# Nanobody substitutions against an Aha1-like domain

The target is a Flavobacteriales protein containing an Activator of Hsp90 ATPase homologue 1/2-like (Aha1-like) C-terminal domain. The sequence used here may be just one domain of it.

Target sequence: MKQLEFETEINAAPEKVWETMWSAENYGKWTPGHRYEGNWETASEMRFFDKDNNGMYNRVETHIPNRELKMKHLGWIMAGELDPQNWTDSEVTYFFEPTNSGTLLKIEINALDEFVDFYHGYIPKILANIKELAEN

Starting nanobody (VHH): QVQLVETGGGLVQPGGSLRLSCAASGFDVRYMFMGWARQVPGKGLEWVSRIILMWVILYQDSVKGRFTISRDNAKSTVYLQMNSLKPEDTAVYYCAKLSQRGKDRSYLWGQGTQVTVSS

Modelled complex:
Amino acid sequence: MKQLEFETEINAAPEKVWETMWSAENYGKWTPGHRYEGNWETASEMRFFDKDNNGMYNRVETHIPNRELKMKHLGWIMAGELDPQNWTDSEVTYFFEPTNSGTLLKIEINALDEFVDFYHGYIPKILANIKELAEN
Amino acid sequence: QVQLVETGGGLVQPGGSLRLSCAASGFDVRYMFMGWARQVPGKGLEWVSRIILMWVILYQDSVKGRFTISRDNAKSTVYLQMNSLKPEDTAVYYCAKLSQRGKDRSYLWGQGTQVTVSS
């Protein structure tokens, strides 16, 4: 397991950044063609899908609106069917820290070693998309 | 009948390239974990590359930047483009498909194709 951290400064309030990322209307704009199912409640499952109904499902561990979202990774979704994994410590946390000019968005990942390079290639791209969308 | 057939192996000089092909039948390659593993002489199997989702692709550290996995859905084929080959890449390469989901996962393997990198 590796602890990874990514961040970006966004010239928008935390509430705007949160809405940009997690509202059903906006989610598919920074993750084109993707959607989710679930209500973000602590201890509930969120399911995230691409256009082919492949994706991931996660358990919500922390949900503090406009401030923090933490999820544990549970497994894959393949053609709409759950594929549970035996991951015990794989997780992601999003922090929305207010700043004088807007928000410092932080993404912390406790990553399986085999996914470390994937996250280094992927996370900066989605942060750039979120920043563009939230500041527009 | 589910089948995986690897082709494209052979003898190549160090620094050369090969493209391996895995022709799949009996299932839709869009909806399955697919990958390449290799068996180096005298060693066990090791993963080389996997496609989990179209946007989740994994590589072994020793092949990053040199090997590229890809998928052609219309041809039901998964490829491994191998560039800048080294003698340590000499192995039998196997295509794999996820056979059993869940915590007790298993894979279906092809027959393998020999890749030899030698002067």

The site on the target combines strand residues W76 and M78 with helical F115, F118 and Y122. Around these hydrophobic side chains lie acidic ones, including D50, D52, E81, D83, E114 and D117. Numbering is sequential along each chain and follows no antibody scheme.

All structures and outcomes here are predicted, and none is measured. Each design is made from the current lead and compared with it, beginning with the starting nanobody.

## Design 1: Q100K

Q100K, in CDR3, makes no appreciable difference in silico and is not kept. Neither glutamine nor lysine holds a steady contact with the target here. Elsewhere, binder V56 gains packing against target W76, and binder R101 against target E81, without shifting the ranking.

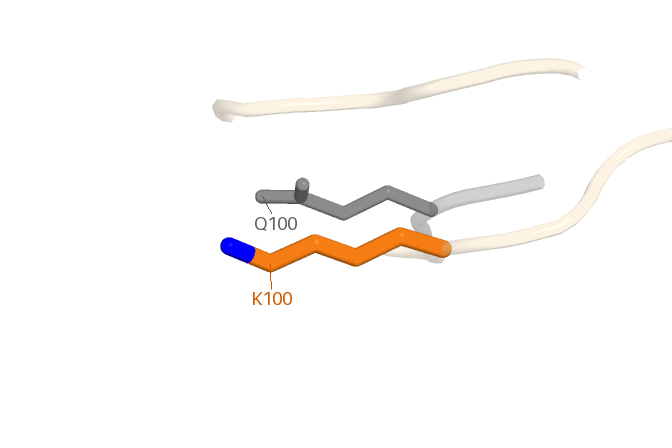
Q100K is shown with the old side chain gray and the new one orange; target residues, blue in close-ups, are too distant to appear here. The close-ups each come from a single predicted structure, whose polar contacts are dashed; the discussion ignores those that don't recur across predictions.

## Design 2: R50N

The calculation strongly disfavors R50N, in CDR2. In the current lead, R50 forms a salt bridge with target E114, whereas the variant cannot be confidently placed on the target. Asparagine is short and neutral, so loss of that charge pair is the likely cause.

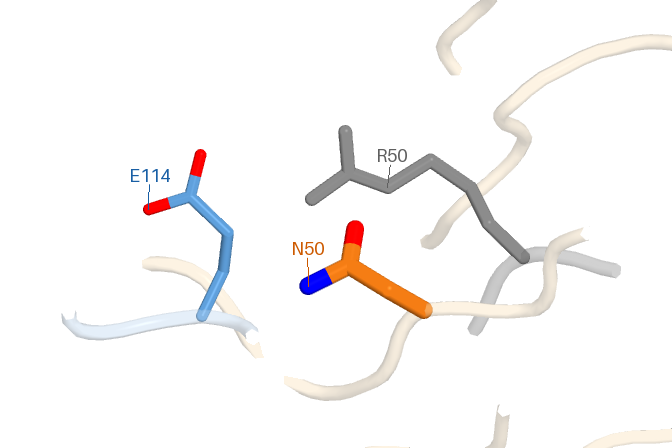
R50N is shown with target E114.

## Design 3: Y31R + K103Y + R105I

Y31R + K103Y + R105I underperforms badly in silico. Beforehand, Y31 in CDR1 rests against target D52 and A79, while in CDR3, K103 touches target N86 and R105 pairs with target D83. No reliable complex emerges afterward, and the damage cannot be assigned to any single substitution.

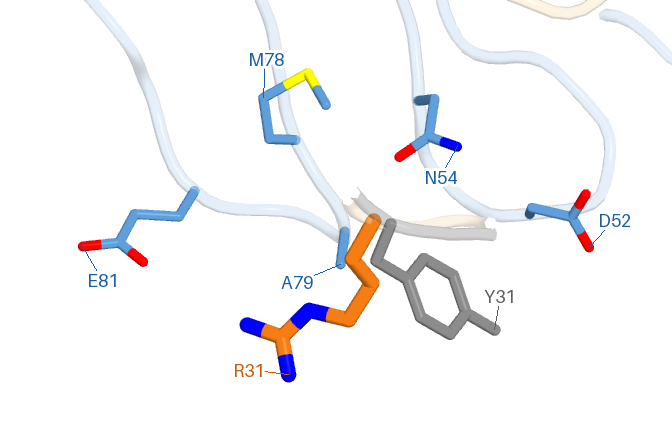
Y31R is shown with target D52, N54, M78, A79 and E81.

## Design 4: F33Y + W55P + R105K

F33Y + W55P + R105K is disfavored by the calculation. In the current lead, F33 in CDR1 contacts target W76 and M78, W55 in CDR2 meets target H34, F118 and Y122, and R105 bridges to target D83. The variant's binding geometry is uncertain. Trading a broad indole ring for proline is a plausible culprit, though it is not tested alone.

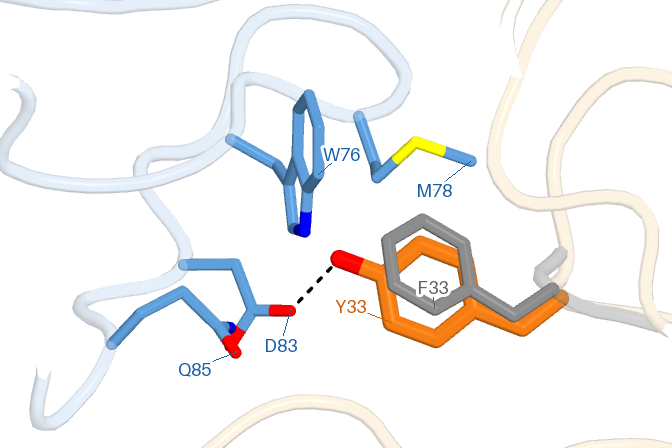
F33Y is shown with target W76, M78, D83 and Q85.

## Design 5: M54D

M54D, in CDR2, outperforms the start by a wide margin in silico and becomes the current lead. Methionine has no stable partner, and the aspartate sits near target D52, a like-charge pairing that does not explain the gain. Binder Y31 adds packing against target N54, however, and binder L53 against target M78. A small polar residue may help the neighboring loops settle onto the site.

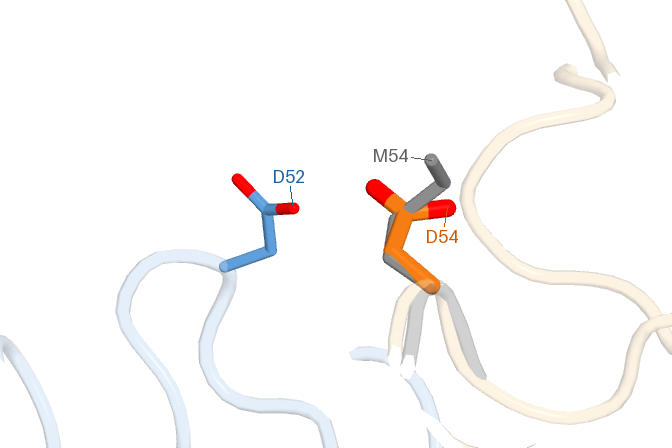
M54D is shown with target D52.

## Design 6: M32N

The calculation favors M32N, in CDR1, and it joins M54D in the current lead. Old and new side chains alike only graze target M78, so the contacts leave this improvement unexplained.

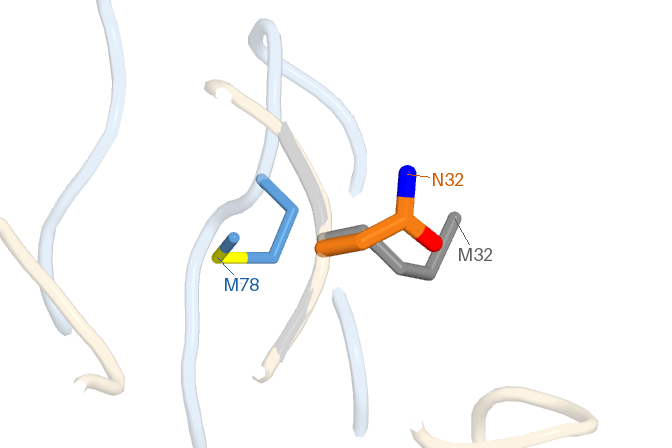
M32N is shown with target M78.

## Design 7: Y31F + I52R + R101K

Y31F + I52R + R101K is heavily disfavored by the calculation. Binder position 31 keeps target A79 but loses D52 and N54. In CDR2, position 52 keeps target W76 but loses F115. Lysine at 101 gives up the arginine's packing against target M78 and D83 and its salt bridge to E81.

Binder W55 also loses target D50, and binder G102 loses its backbone hydrogen bond to target D83. The interface thins across all the CDRs, even though Y31F and R101K look conservative.

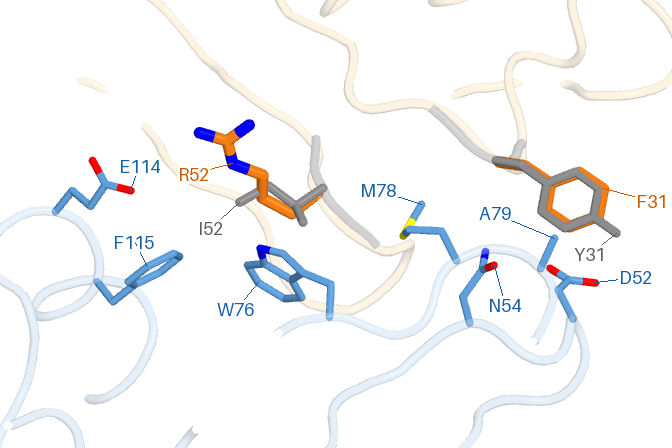
Y31F and I52R are shown with target D52, N54, W76, M78, A79, E114 and F115.

## Design 8: Q100K

Q100K, now added to M54D + M32N, ranks about level with the current lead and is set aside. Position 100 still has no lasting target contact. Binder Y31 loses target N54, and binder F33 loses target W76 and M78, which suggests that these particular contacts are dispensable.

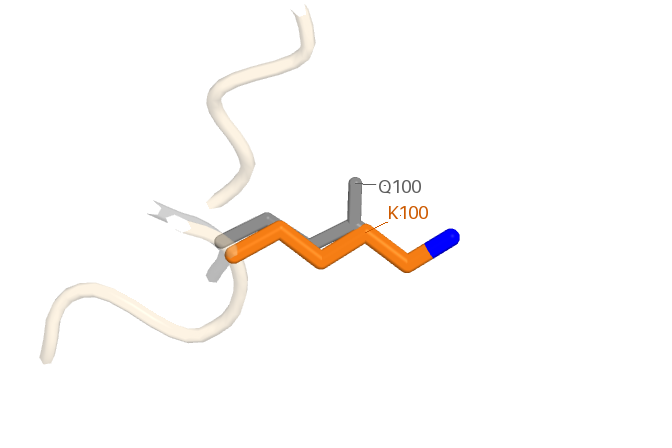
Q100K is shown with no target residue near enough to draw.

## Design 9: F33V + I52D + L53T

In silico, F33V + I52D + L53T greatly underperforms the current lead. The original side chains all meet target W76. F33 also reaches target M78, I52 reaches target F115, and L53 in CDR2 lies against target N54, G55 and M78. The variant has no dependable docked arrangement. Charge and polarity probably suit this hydrophobic patch poorly, but the individual effects cannot be separated.

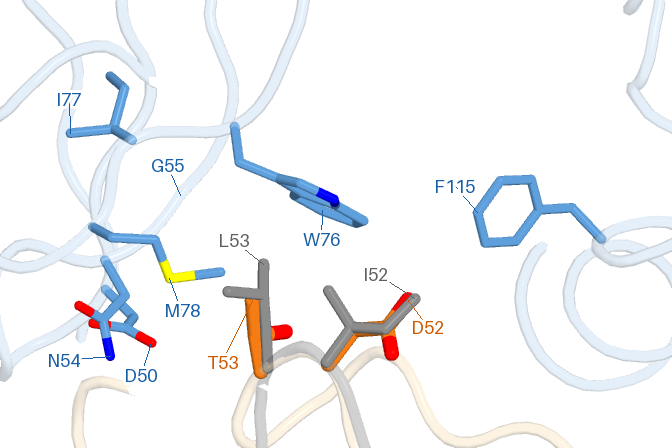
L53T and I52D are shown with target D50, N54, G55, W76, I77, M78 and F115.

## Design 10: F33E + Q100K + Y107W

F33E + Q100K + Y107W is favored by the calculation, and all three substitutions pass into the current lead. Glutamate at 33 gives up the phenylalanine's packing against target W76 and M78 and finds no steady replacement. CDR3 positions 100 and 107 lack persistent target contacts both before and after.

The contacts do not account for the gain. Q100K alone is neutral, but that does not establish which substitution, or combination, helps here.

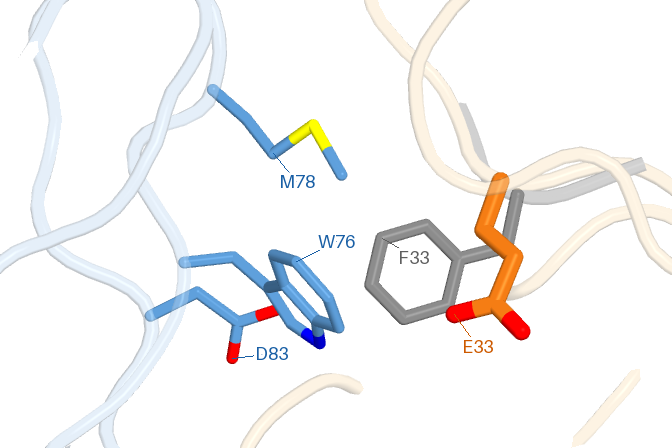
F33E is shown with target W76, M78 and D83.

## Design 11: R30L + L53Q + R101L

R30L + L53Q + R101L underperforms sharply in silico. In CDR1, leucine at 30 preserves the packing against target D52 and the backbone hydrogen bond to target N54. Glutamine at 53 keeps the leucine's partners and adds hydrogen bonds to the backbone of target G55 and I77. Leucine at 101 loses hold of target M78 and D83.

The cost may come from that loss or from burying a polar amide at 53. Either way, extra hydrogen bonds do not guarantee a better design.

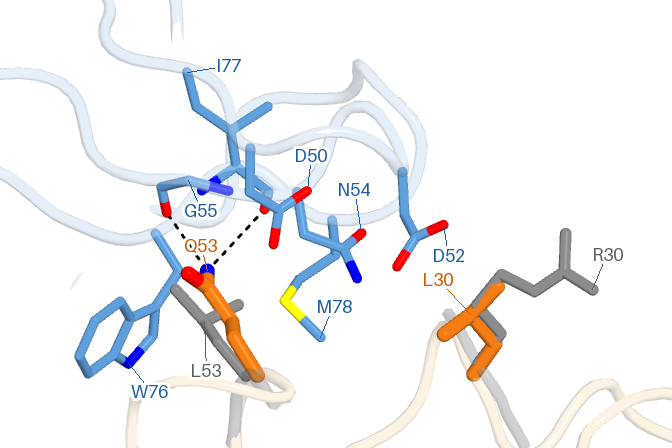
L53Q and R30L are shown with target D50, D52, N54, G55, W76, I77 and M78.

## Design 12: L53P

The calculation disfavors L53P. Proline still meets target N54 and W76 but no longer reaches G55 or M78, and binder Y31 loses target N54. The compact ring probably covers the strand surface less well than leucine, and it may also constrain the CDR2 backbone.

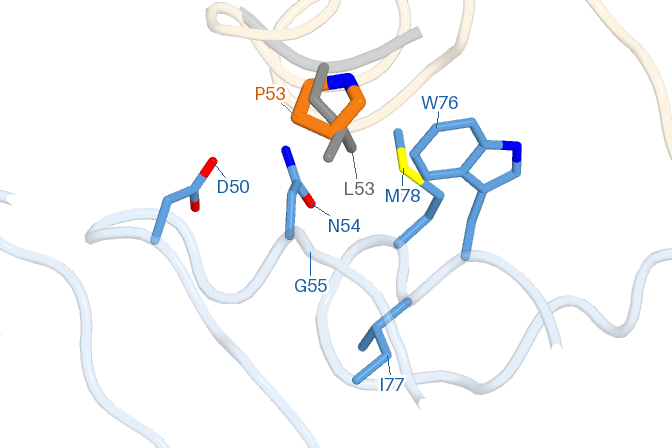
L53P is shown with target D50, N54, G55, W76, I77 and M78.

## Design 13: R101W

R101W underperforms the current lead in silico. Tryptophan lies against target M78 and D83 just as arginine does, so the contact partners alone give no explanation. A reasonable inference is that arginine's long, flexible chain and charged guanidinium group better suit the acidic surroundings of target E81 and D83.

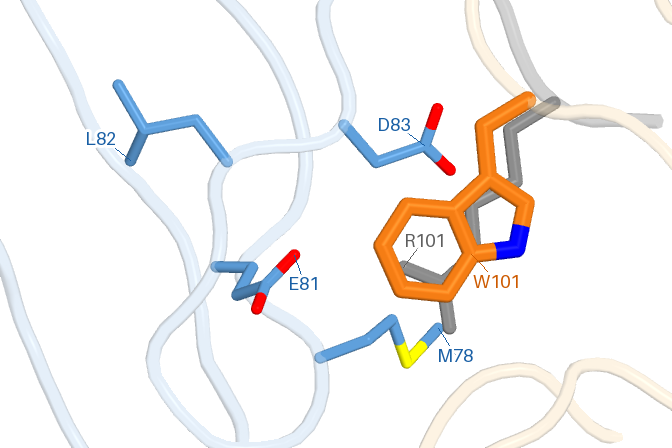
R101W is shown with target M78, E81, L82 and D83.

## Design 14: R50V

R50V is disfavored by the calculation. The salt bridge to target E114 disappears, and valine makes no steady contact in its place. Binder E33 also ends up near the like charge of target D83. Together with R50N, this points to a need for a long, positive side chain at 50.

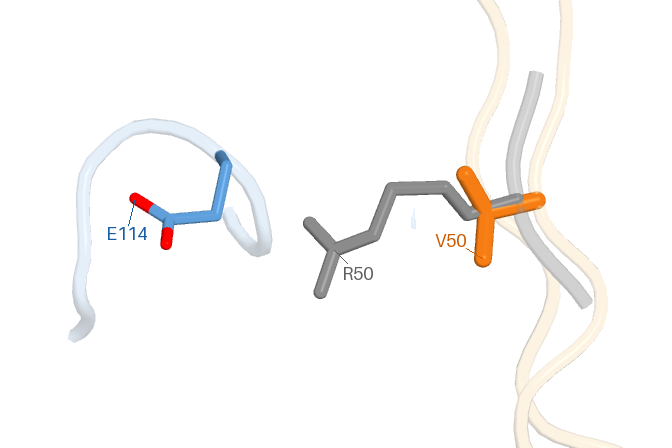
R50V is shown with target E114.

## Design 15: R30Y + R50Y + L58M

The calculation strongly disfavors R30Y + R50Y + L58M. In the current lead, R30 engages target D52 and N54, R50 pairs with target E114, and L58 in CDR2 leans on target E114 and F115. The variant yields no trustworthy placement. Losing R50 probably contributes, given the single substitutions there, though the other changes may add to the cost.

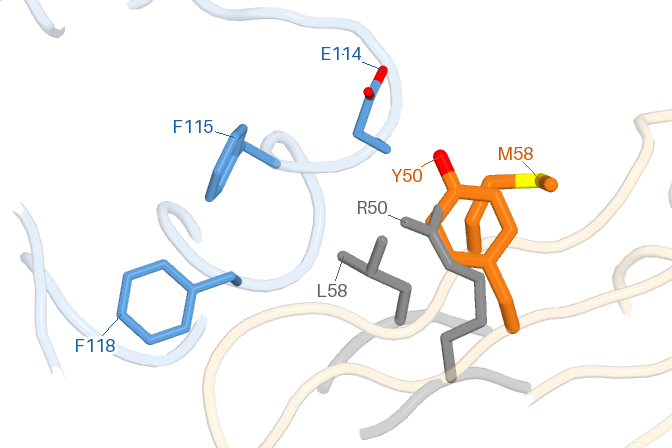
L58M and R50Y are shown with target E114, F115 and F118.

## Design 16: D54N

D54N roughly ties with the current lead in silico and is not carried forward. Asparagine replaces the like-charge approach to target D52 with a hydrogen bond to the same residue. Since this apparently friendlier pairing changes little, the benefit of M54D probably reflects a small polar side chain replacing methionine rather than the negative charge.

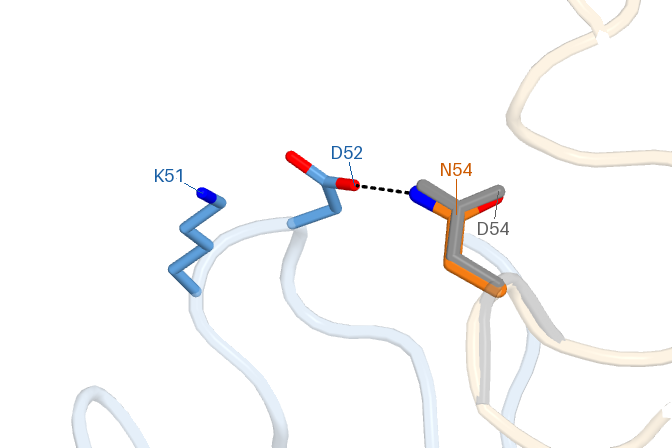
D54N is shown with target K51 and D52.

## The final design

The best of the series is design 10, which carries M32N + F33E + M54D + Q100K + Y107W. It far outperforms the start in silico, and its interface is predicted with confidence.

Final sequence: QVQLVETGGGLVQPGGSLRLSCAASGFDVRYNEMGWARQVPGKGLEWVSRIILDWVILYQDSVKGRFTISRDNAKSTVYLQMNSLKPEDTAVYYCAKLSKRGKDRSWLWGQGTQVTVSS

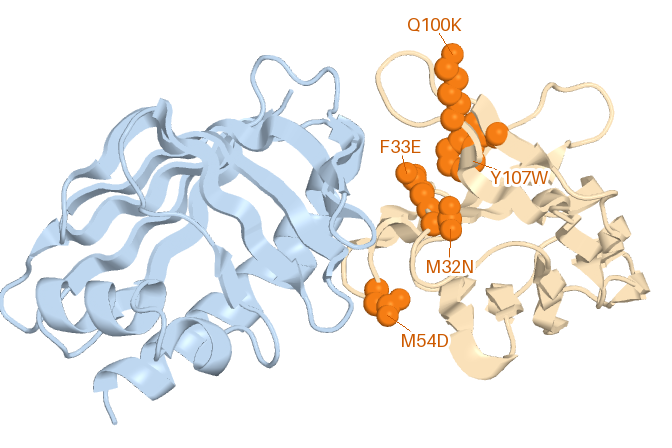
The whole final complex is shown with the target pale blue, the binder pale orange and the side chains that differ from the start as orange spheres.

## What this target wants from a binder

The predictions favor a hydrophobic CDR2 at the center of the interface. Binder I52, L53, V56 and L58 together cover target W76, M78, F115 and F118. Binder W55 meets target H34, F118 and Y122 and hydrogen-bonds to target D50. Of these positions, only 53 is tested alone, with leucine preferred to proline.

Around that core, the calculations favor arginine at binder position 50, paired with target E114, and at 101, against target M78 and D83. The modelled rim also includes binder R30 and Y31 against target D52 and N54, the backbone hydrogen bond from binder G102 to target D83, and an untested salt bridge from framework K64 to target D117.

Small polar residues are favored over methionine at binder positions 54 (aspartate or asparagine) and 32 (asparagine), and position 33 need not be aromatic. The predictions argue against replacing R50 or R101 and against proline at 53. On the weaker evidence of combined substitutions, they also discourage proline at 55, charge at 52 and polar side chains at 53.